# Fitting a nanobody to a YlxR domain protein

The starting design is a 120-residue nanobody (VHH) that meets its target with all three CDR loops and part of its framework. The target is a YlxR domain-containing protein from Streptomyces, possibly just one domain of it.

Target sequence: MTAVETGRDLPPVSDMLEEQQRGWACVWCRTCFPVGLSADLGQQRVVPAAGAAYLWFPRECLDTAACAERAAK

Starting nanobody: QVQLQESGGGLVQAGGSLRLSCAASGSISNIRNMGWYRQAPGKQRELLASIYSSGSTLYADSVKDRFTISRDNAKNTVYLQINSLKPEDTAVYYCNSNVRGPPYRLLPYWGQGTQVTVSS

Predicted structure:
């Protein structure tokens, strides 16, 4: 499945919970997704100052308006 | 600030079609996506379709075969083609835009809505 967005202007990975990094929860509102109910923001490669490079899998809610309202609270 | 103006609603017979338009103006460079929602009296607002700046589209399963979202970048306008309309499609249809805000936030903007009424 092609990403709906290519990862521009994502929150820093260091601020993300493990479930957000794994693609199980929204990067904005932290809500965990039901199966198949999220939009792919494009996998990202992280090269830390120390340690091996790794991938993370940002995803967001399909209903982005509701998501933005939740995240604002 | 982003302003959204919907148009194209009205009364239509069951089985008919309408094309809704949403023109965006203002600080539009930070728009991540635009979408169409609807709300019937006494019901929750429901996502119908979304289009991202990349051109990627998403649809609710309930309308996937009947509704089409598209965009004209030159006019900063998004369209919703709504076909094979049924009385249960009667609702106010809203345009939404989500804009990147600092730091790492989504800011939602809404149009005023346009009424679609489908008679049997």
């Amino acid at each position: 499945m092609t990403a709906v967005e290519t990862g521009r202007d994502l929150p820093p990975v260091s601020d993300m919970l493990e479930e957000q990094q794994r693609g199980w929860a929204c990067v904005w509102c932290r809500t965990c997704f039901p199966v198949g109910l999220s939009a792919d923001l494009g996998q990202q490669r992280v090269v830390p100052a120390a340690g091996a490079a790794y991938l993370w899998f940002p995803r967001e809610c399909l209903d982005t308006a509701a998501c933005a309202e939740r995240a604002a609270k | 600030q982003v302003q959204l103006q919907e148009s194209g609603g009205g009364l239509v017979q069951a089985g008919g079609s309408l094309r809704l338009s949403c023109a965006a103006s203002g600080s539009i460079s930070n728009i991540r996506n635009m979408g169409w929602y609807r709300q019937a009296p006494g019901k929750q607002r429901e996502l119908l379709a979304s289009i991202y700046s990349s051109g990627s589209t998403l649809y609710a399963d309930s309308v996937k075969d009947r509704f089409t979202i598209s965009r004209d970048n030159a006019k900063n306008t998004v369209y919703l083609q709504i076909n094979s309309l049924k009385p249960e499609d009667t609702a106010v249809y809203y345009c939404n835009s989500n804009v990147r805000g600092p730091p790492y936030r989504l800011l939602p903007y809404w149009g005023q809505g346009t009424q679609v009424t489908v008679s049997s």

Residues are numbered sequentially along each chain, not by an antibody scheme. Every structure and outcome here is a computer prediction, with no laboratory measurement behind it.

The nanobody's CDR2 lies along the target's N-terminal loop at V4 and E5, while CDR3 reaches the target's D9 to P12, W28 and a short helix running from T64 to E69. The target's E60 pairs with R32 of CDR1 and Y52 of CDR2. From the framework, Y37, R45, L47 and W110 meet the helix and the loop leading into it. Mutations always refer to the nanobody, and each variant is built on and compared with the best design so far.

## The target's N-terminal loop

S56→I + Y104→I leaves predicted binding about level. In CDR2, isoleucine 56 keeps serine's contact with the target's V4 and extends to T2. In CDR3, isoleucine 104 still meets the target's D9 and L10 but trades P11 and P12 for W28, and the nanobody's R100 loses its salt bridge to E5. These changes may offset one another, and the starting design stays.

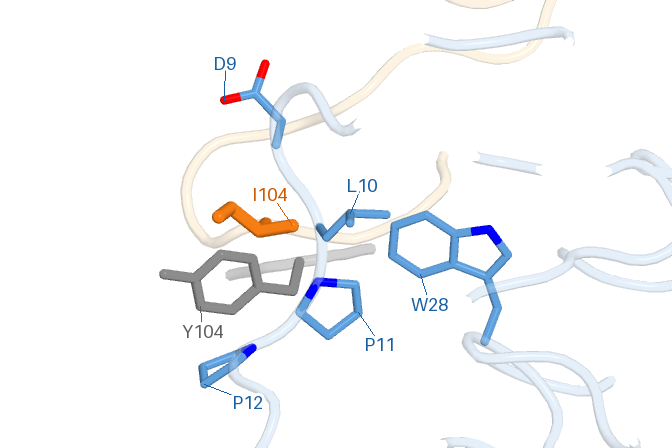
Y104→I beside the target's D9, L10, P11, P12 and W28, with the old side chain in gray, the new one in orange and target residues in blue. Throughout, dashed lines are the polar contacts of just the one model drawn; a bond that most other predictions lack is treated as absent in the text.

N33→T + L58→K gives a predicted loss. N33 in CDR1 hydrogen-bonds to the target's T64, which the shorter threonine may not reach, and lysine puts a charge where L58 in CDR2 rests against the target's nonpolar V4. The variant cannot be placed reliably on the target, so these explanations are inferences from the old contacts.

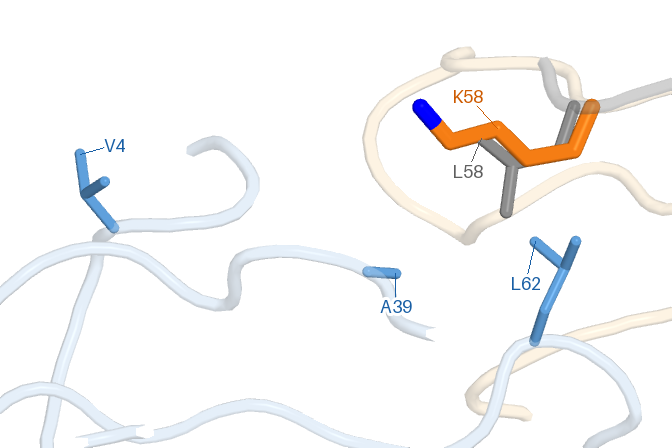
L58→K with the target's V4, A39 and L62.

S56→M + R100→K is expected to be a weaker binder. Methionine brings a long, flexible chain to the spot beside the target's V4. Lysine keeps the charge of R100 in CDR3 but lacks the broad guanidinium group that bridges to the target's E5 and D9. The binding mode becomes uncertain, and either mutation could be responsible.

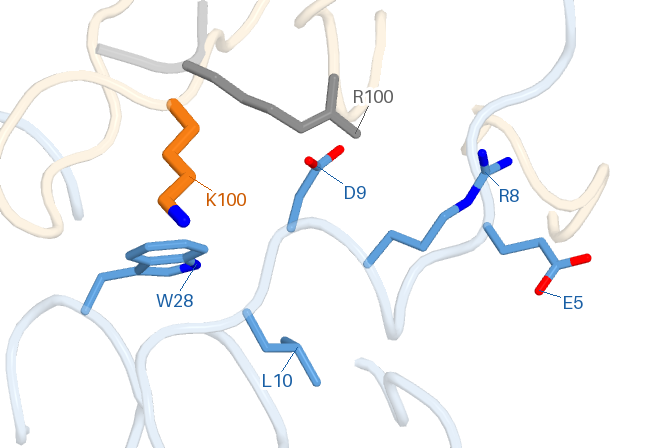
R100→K among the target's E5, R8, D9, L10 and W28.

## CDR3 and the target's helix

With S53→T + N96→P, the predicted loss is large. S53 in CDR2 hydrogen-bonds to the target's E5, and threonine retains a hydroxyl. N96 only grazes the target's T64 and A65, but proline removes a backbone hydrogen-bond donor at the base of CDR3 and might distort the loop. No dependable pose emerges to test that idea.

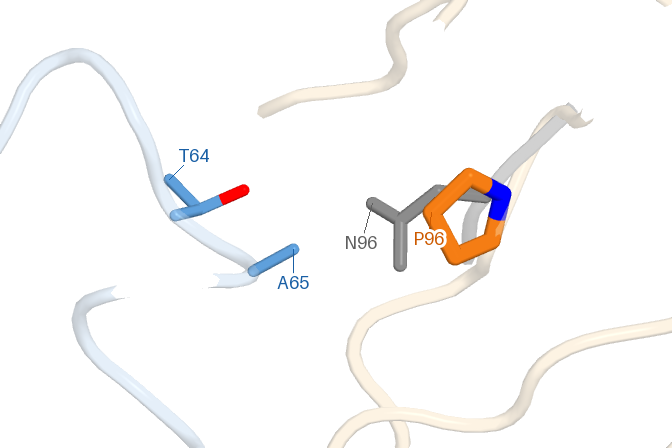
N96→P near the target's T64 and A65.

N98→L + P108→R is expected to bind much more weakly. Both positions are in CDR3. Leucine cannot make the hydrogen bond from N98 to the target's T64, and arginine replaces a compact ring lying against the target's A68 with a long, charged chain. Crowding or a loosened loop is plausible, though the placement is too uncertain to tell.

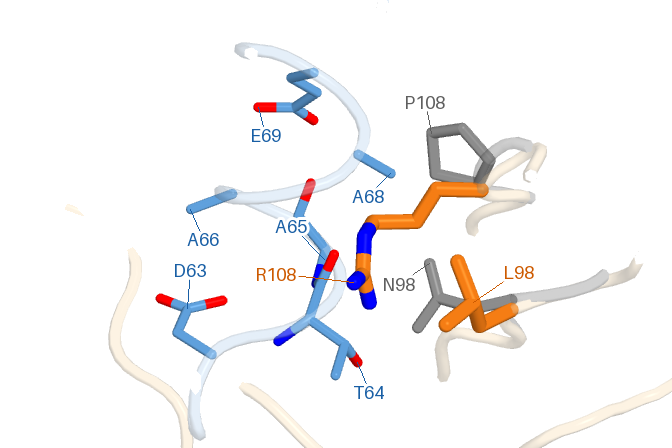
P108→R and N98→L, laid onto the earlier design's pose, beside the target's D63 to A66, A68 and E69.

## Around the target's E60

R32→K + L106→G brings a large predicted loss, with no well-defined complex. Lysine could in principle preserve R32's salt bridge to the target's E60, although with less reach. Glycine removes the CDR3 side chain that covers the target's W28 and A68, probably leaving a gap and a more flexible loop.

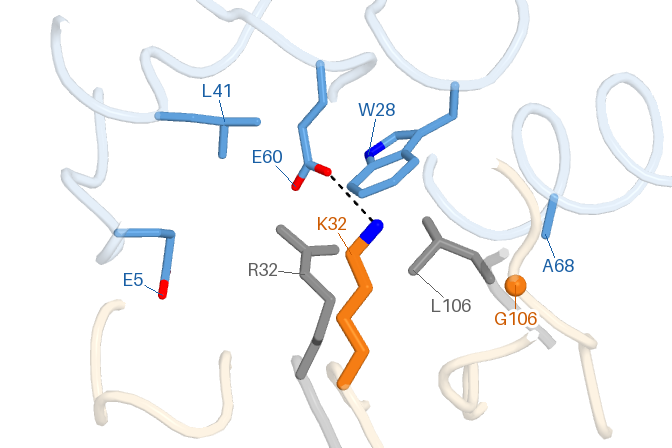
R32→K and L106→G with the target's E5, W28, L41, E60 and A68.

Y52→Q + S53→G is likewise expected to be a far weaker binder. Y52 lies against the target's V4 and E60 and hydrogen-bonds to E60. Glutamine can form hydrogen bonds but offers no aromatic face, while glycine gives up S53's bond to the target's E5. Losing both features may explain why the nanobody finds no settled position.

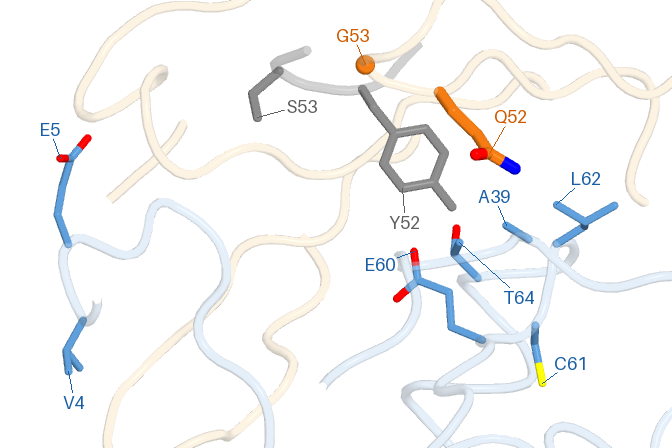
Y52→Q and S53→G near the target's V4, E5, A39, E60, L62 and T64.

For R32→V + P108→K, the prediction is a steep loss. Valine cannot form a salt bridge with the target's E60, and lysine again places a flexible cation where proline meets the target's A68. The pose is unreliable, and the two effects cannot be separated.

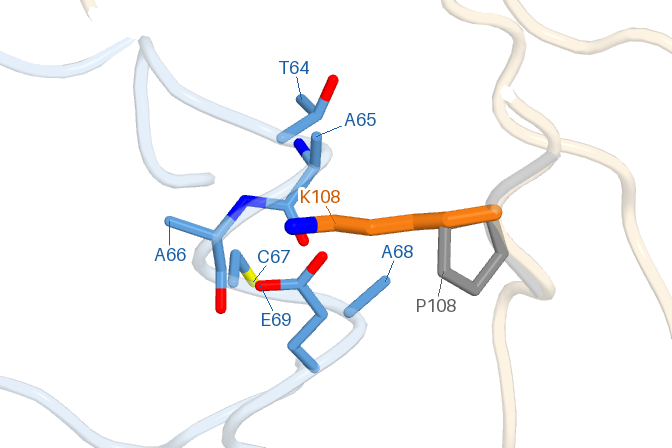
P108→K, laid onto the earlier design's pose, against the target's helix from T64 to E69.

R32→T + S54→T yields a predicted loss. Threonine 32 has neither the charge nor the length to pair with the target's E60 as arginine does. Threonine 54 adds a methyl group where serine in CDR2 hydrogen-bonds to the backbone of the target's V4. The missing salt bridge is a reasonable suspect, but there is no trustworthy pose to confirm it.

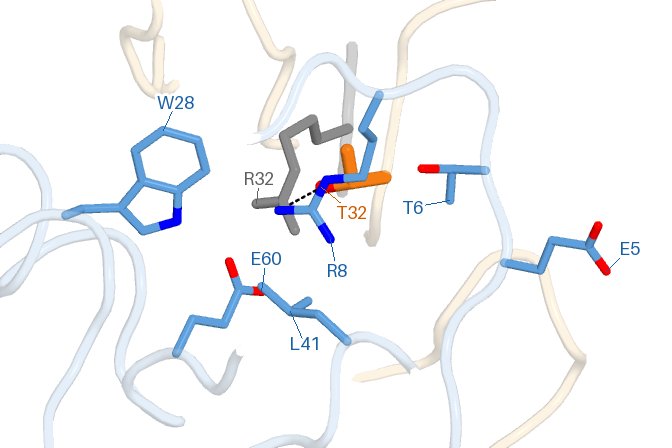
R32→T with the target's E5, T6, R8, W28, L41 and E60.

## The target's W28 and its surroundings

S56→I + L106→F gives a predicted gain. Isoleucine 56 again spans the target's T2 and V4, extending the nonpolar contact. Phenylalanine 106 sets an aromatic ring against the target's W28 but gives up A68, and the nanobody's R100 no longer lies closely against D9, though its salt bridges remain. Neither mutation is tested alone, so they share the credit, and both are carried forward in the new best design so far.

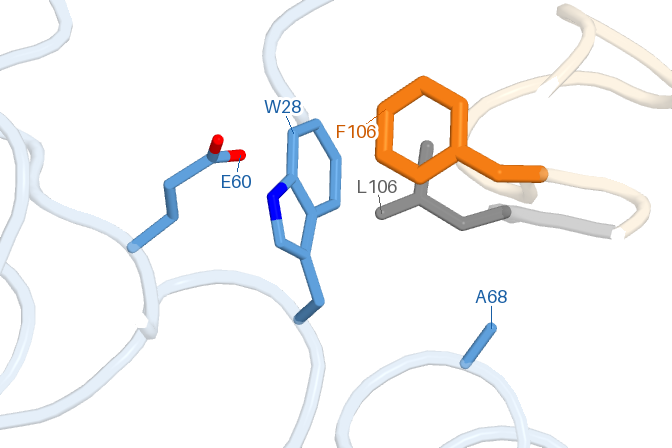
L106→F beside the target's W28, E60 and A68.

R100→I + Y104→E is expected to be a much weaker binder. R100 sits close to the target's like-charged R8, but replacing it also removes the salt bridges to E5 and D9. Glutamate 104 exchanges a ring lying along the target's D9 to P12 for a negative charge near D9. Both changes appear ill suited to this acidic loop, and the complex cannot be modelled with confidence.

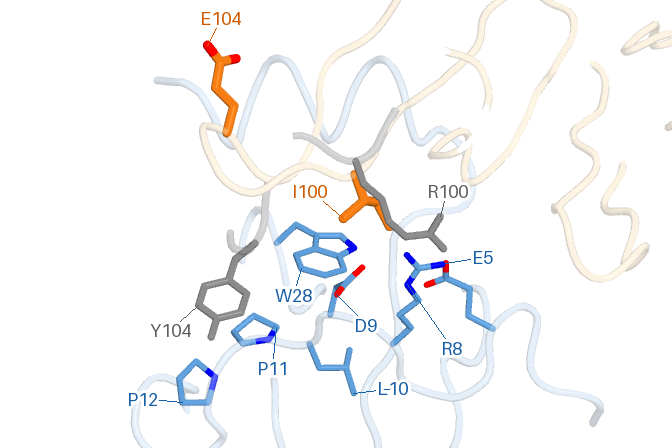
Y104→E and R100→I, laid onto the earlier design's pose, along the target's E5, R8 to P12 and W28.

Y52→F + N96→W produces a large predicted loss. Phenylalanine keeps the ring but lacks the hydroxyl for bonding to the target's E60. Tryptophan adds considerable bulk at the base of CDR3, near the target's T64 and A65. Either could account for the lack of a convincing pose.

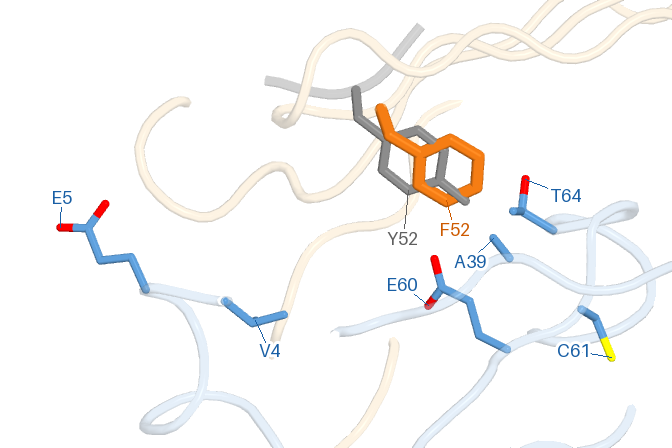
Y52→F with the target's V4, E5, A39, E60, C61 and T64.

Predicted binding also falls sharply with Y52→V + F106→V. Each mutation replaces an aromatic ring with a small branched side chain. Valine 52 cannot hydrogen-bond to the target's E60, and valine 106 may be too short to cover W28, although the uncertain placement leaves this open.

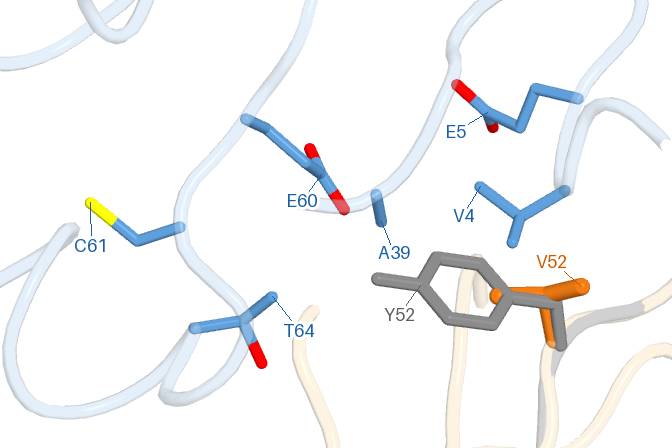
Y52→V, laid onto the earlier design's pose, near the target's V4, E5, A39, E60, C61 and T64.

N98→I + F106→I is expected to be a stronger binder. Isoleucine 98 gives up the hydrogen bond to the target's T64 but nestles against both T64 and A65. Isoleucine 106 keeps W28 and recovers A68. Elsewhere on the nanobody, R100 settles back against the target's D9, W110 gains a hydrogen bond to E69, and L58 eases away from V4.

Branched nonpolar side chains seem to suit the alanine-rich helix, though the gain belongs to the pair. The old hydrogen bond at 98 is evidently dispensable, so its removal alone is unlikely to explain the earlier result with N98→L + P108→R. Both isoleucines join I56 in the best design so far.

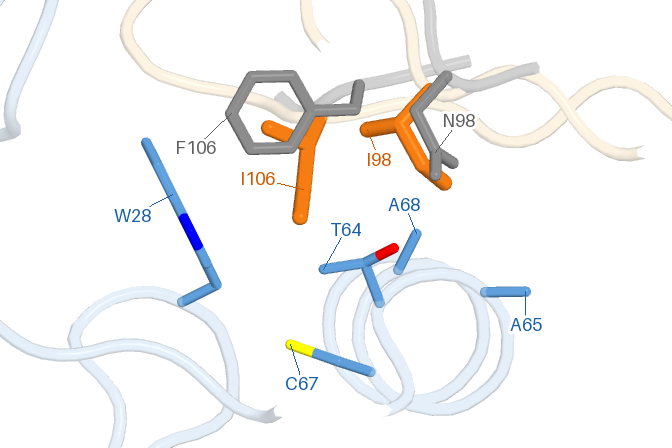
N98→I and F106→I against the target's W28, T64, A65, C67 and A68.

## The target's acidic patch and the edges of the interface

R32→F + L58→E leads to a large predicted loss. By now R32 forms salt bridges with the target's E5 as well as E60, and phenylalanine can make neither. Glutamate 58 puts a charge beside the target's nonpolar V4, A39 and L62, which leucine only brushes. No reliable binding mode is found.

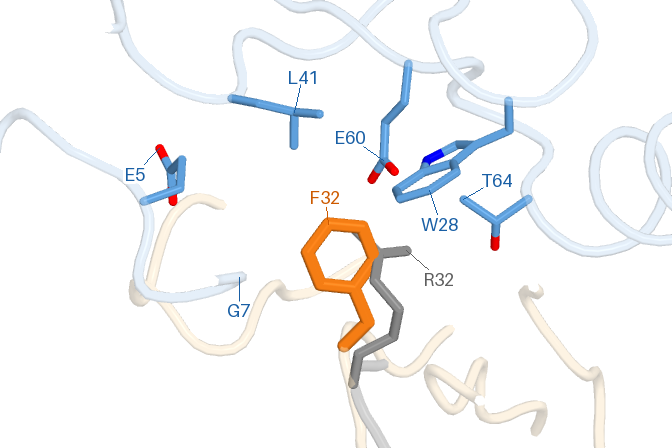
R32→F among the target's E5, G7, W28, L41, E60 and T64.

N96→D + L107→I makes essentially no predicted difference. Aspartate 96, similar in shape to asparagine, skims the target's A65 as before. At 107 in CDR3, a glancing contact with the target's A68 fades. These marginal positions appear to tolerate conservative changes, and neither mutation is kept.

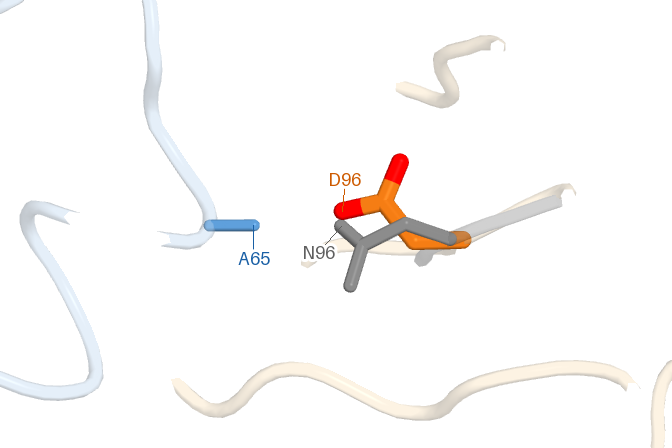
N96→D next to the target's A65.

Y52→L + L58→I is expected to bind far more weakly. Isoleucine 58 moves against the target's L62, but leucine 52 makes no lasting contact, abandoning V4 and E60. The nanobody also loses the hydrogen bonds from N33 to the target's T64 and from S54 to the V4 backbone, along with I56's contact with T2. This suggests that the tyrosine helps hold its neighbours in place.

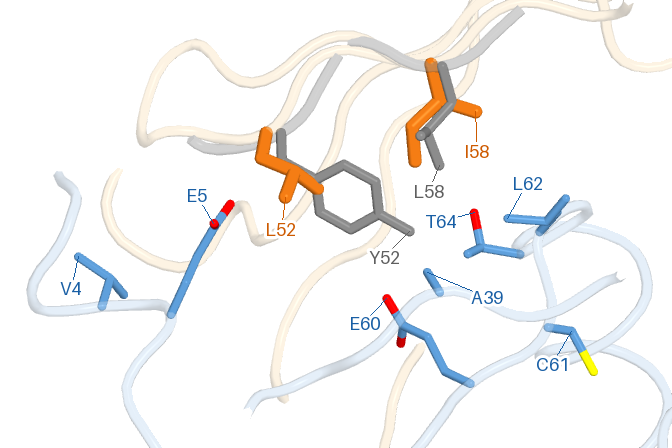
Y52→L and L58→I with the target's V4, E5, A39, E60, L62 and T64.

Y52→F + Y104→P results in a large predicted loss and an ill-defined complex. Position 52 again lacks its hydroxyl for the target's E60. Proline 104 removes the ring lying over the target's L10, P11 and P12 and may also bend CDR3. Because phenylalanine 52 again has a disruptive-looking partner, the value of the hydroxyl itself remains unsettled.

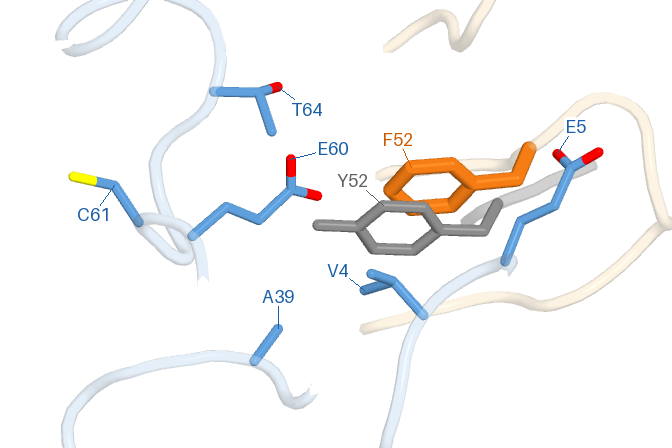
Y52→F beside the target's V4, E5, A39, E60, C61 and T64.

Y52→L + R105→K is expected to be a much weaker binder. Leucine 52 only grazes the target's A39, and lysine 105 in CDR3 loses arginine's faint contact with W28. The nanobody's L58 picks up the target's L62, but Y37 loosens against D63, S54 loses its bond to the V4 backbone, and I56 leaves T2. Similar CDR2 losses in both Y52→L variants point to the missing tyrosine as the likely cause.

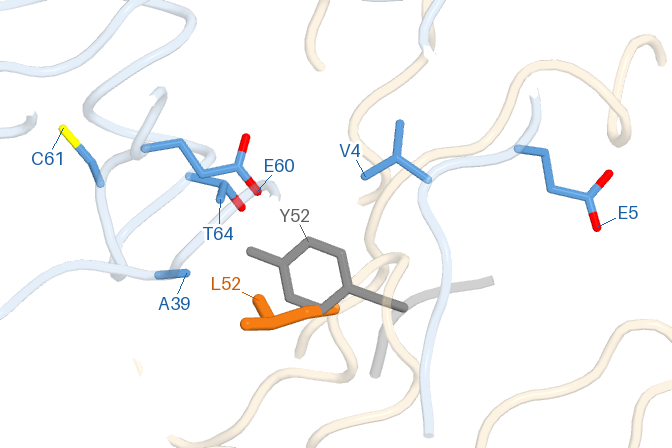
Y52→L near the target's V4, E5, A39, E60, C61 and T64.

## The resulting interface

The best design overall carries S56→I + N98→I + L106→I, with position 106 having passed through phenylalanine. It is expected to be a much stronger binder than the starting nanobody, although its modelled interface is only moderately certain.

Final nanobody: QVQLQESGGGLVQAGGSLRLSCAASGSISNIRNMGWYRQAPGKQRELLASIYSSGITLYADSVKDRFTISRDNAKNTVYLQINSLKPEDTAVYYCNSIVRGPPYRILPYWGQGTQVTVSS

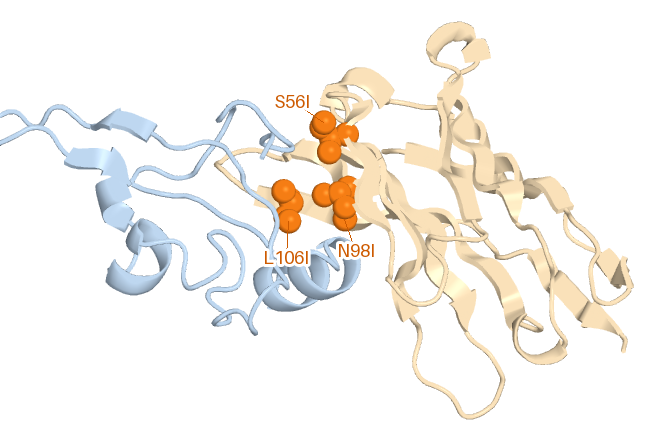
The whole final complex, with the target in pale blue, the nanobody in pale orange and side chains that differ from the start as orange spheres.

## What this target wants from a binder

The predictions favor a binder that answers the target's acidic residues with arginine: R32 for E5 and E60, and R100 for E5 and D9. They also favor tyrosine at 52, with its ring against the target's V4 and its hydroxyl bonded to E60. Every variant altering one of these positions shows a predicted loss, though always alongside a second mutation.

Around these polar contacts, the predictions favor medium-sized nonpolar side chains: isoleucine at 56 for the target's T2 and V4, at 98 for T64 and A65, and at 106 for W28 and A68. Tyrosine 104 covers the target's L10 to P12, although a variant with isoleucine there holds level. N33 and S54 supply hydrogen bonds, and the framework's Y37, R45, L47 and W110, never varied here, hold the target between L62 and E69.

With the caution that paired mutations blur individual effects, the predictions disfavor charges at 58, long basic side chains in place of P108, glycine or valine at 106, glutamate or proline at 104, and proline or tryptophan at 96.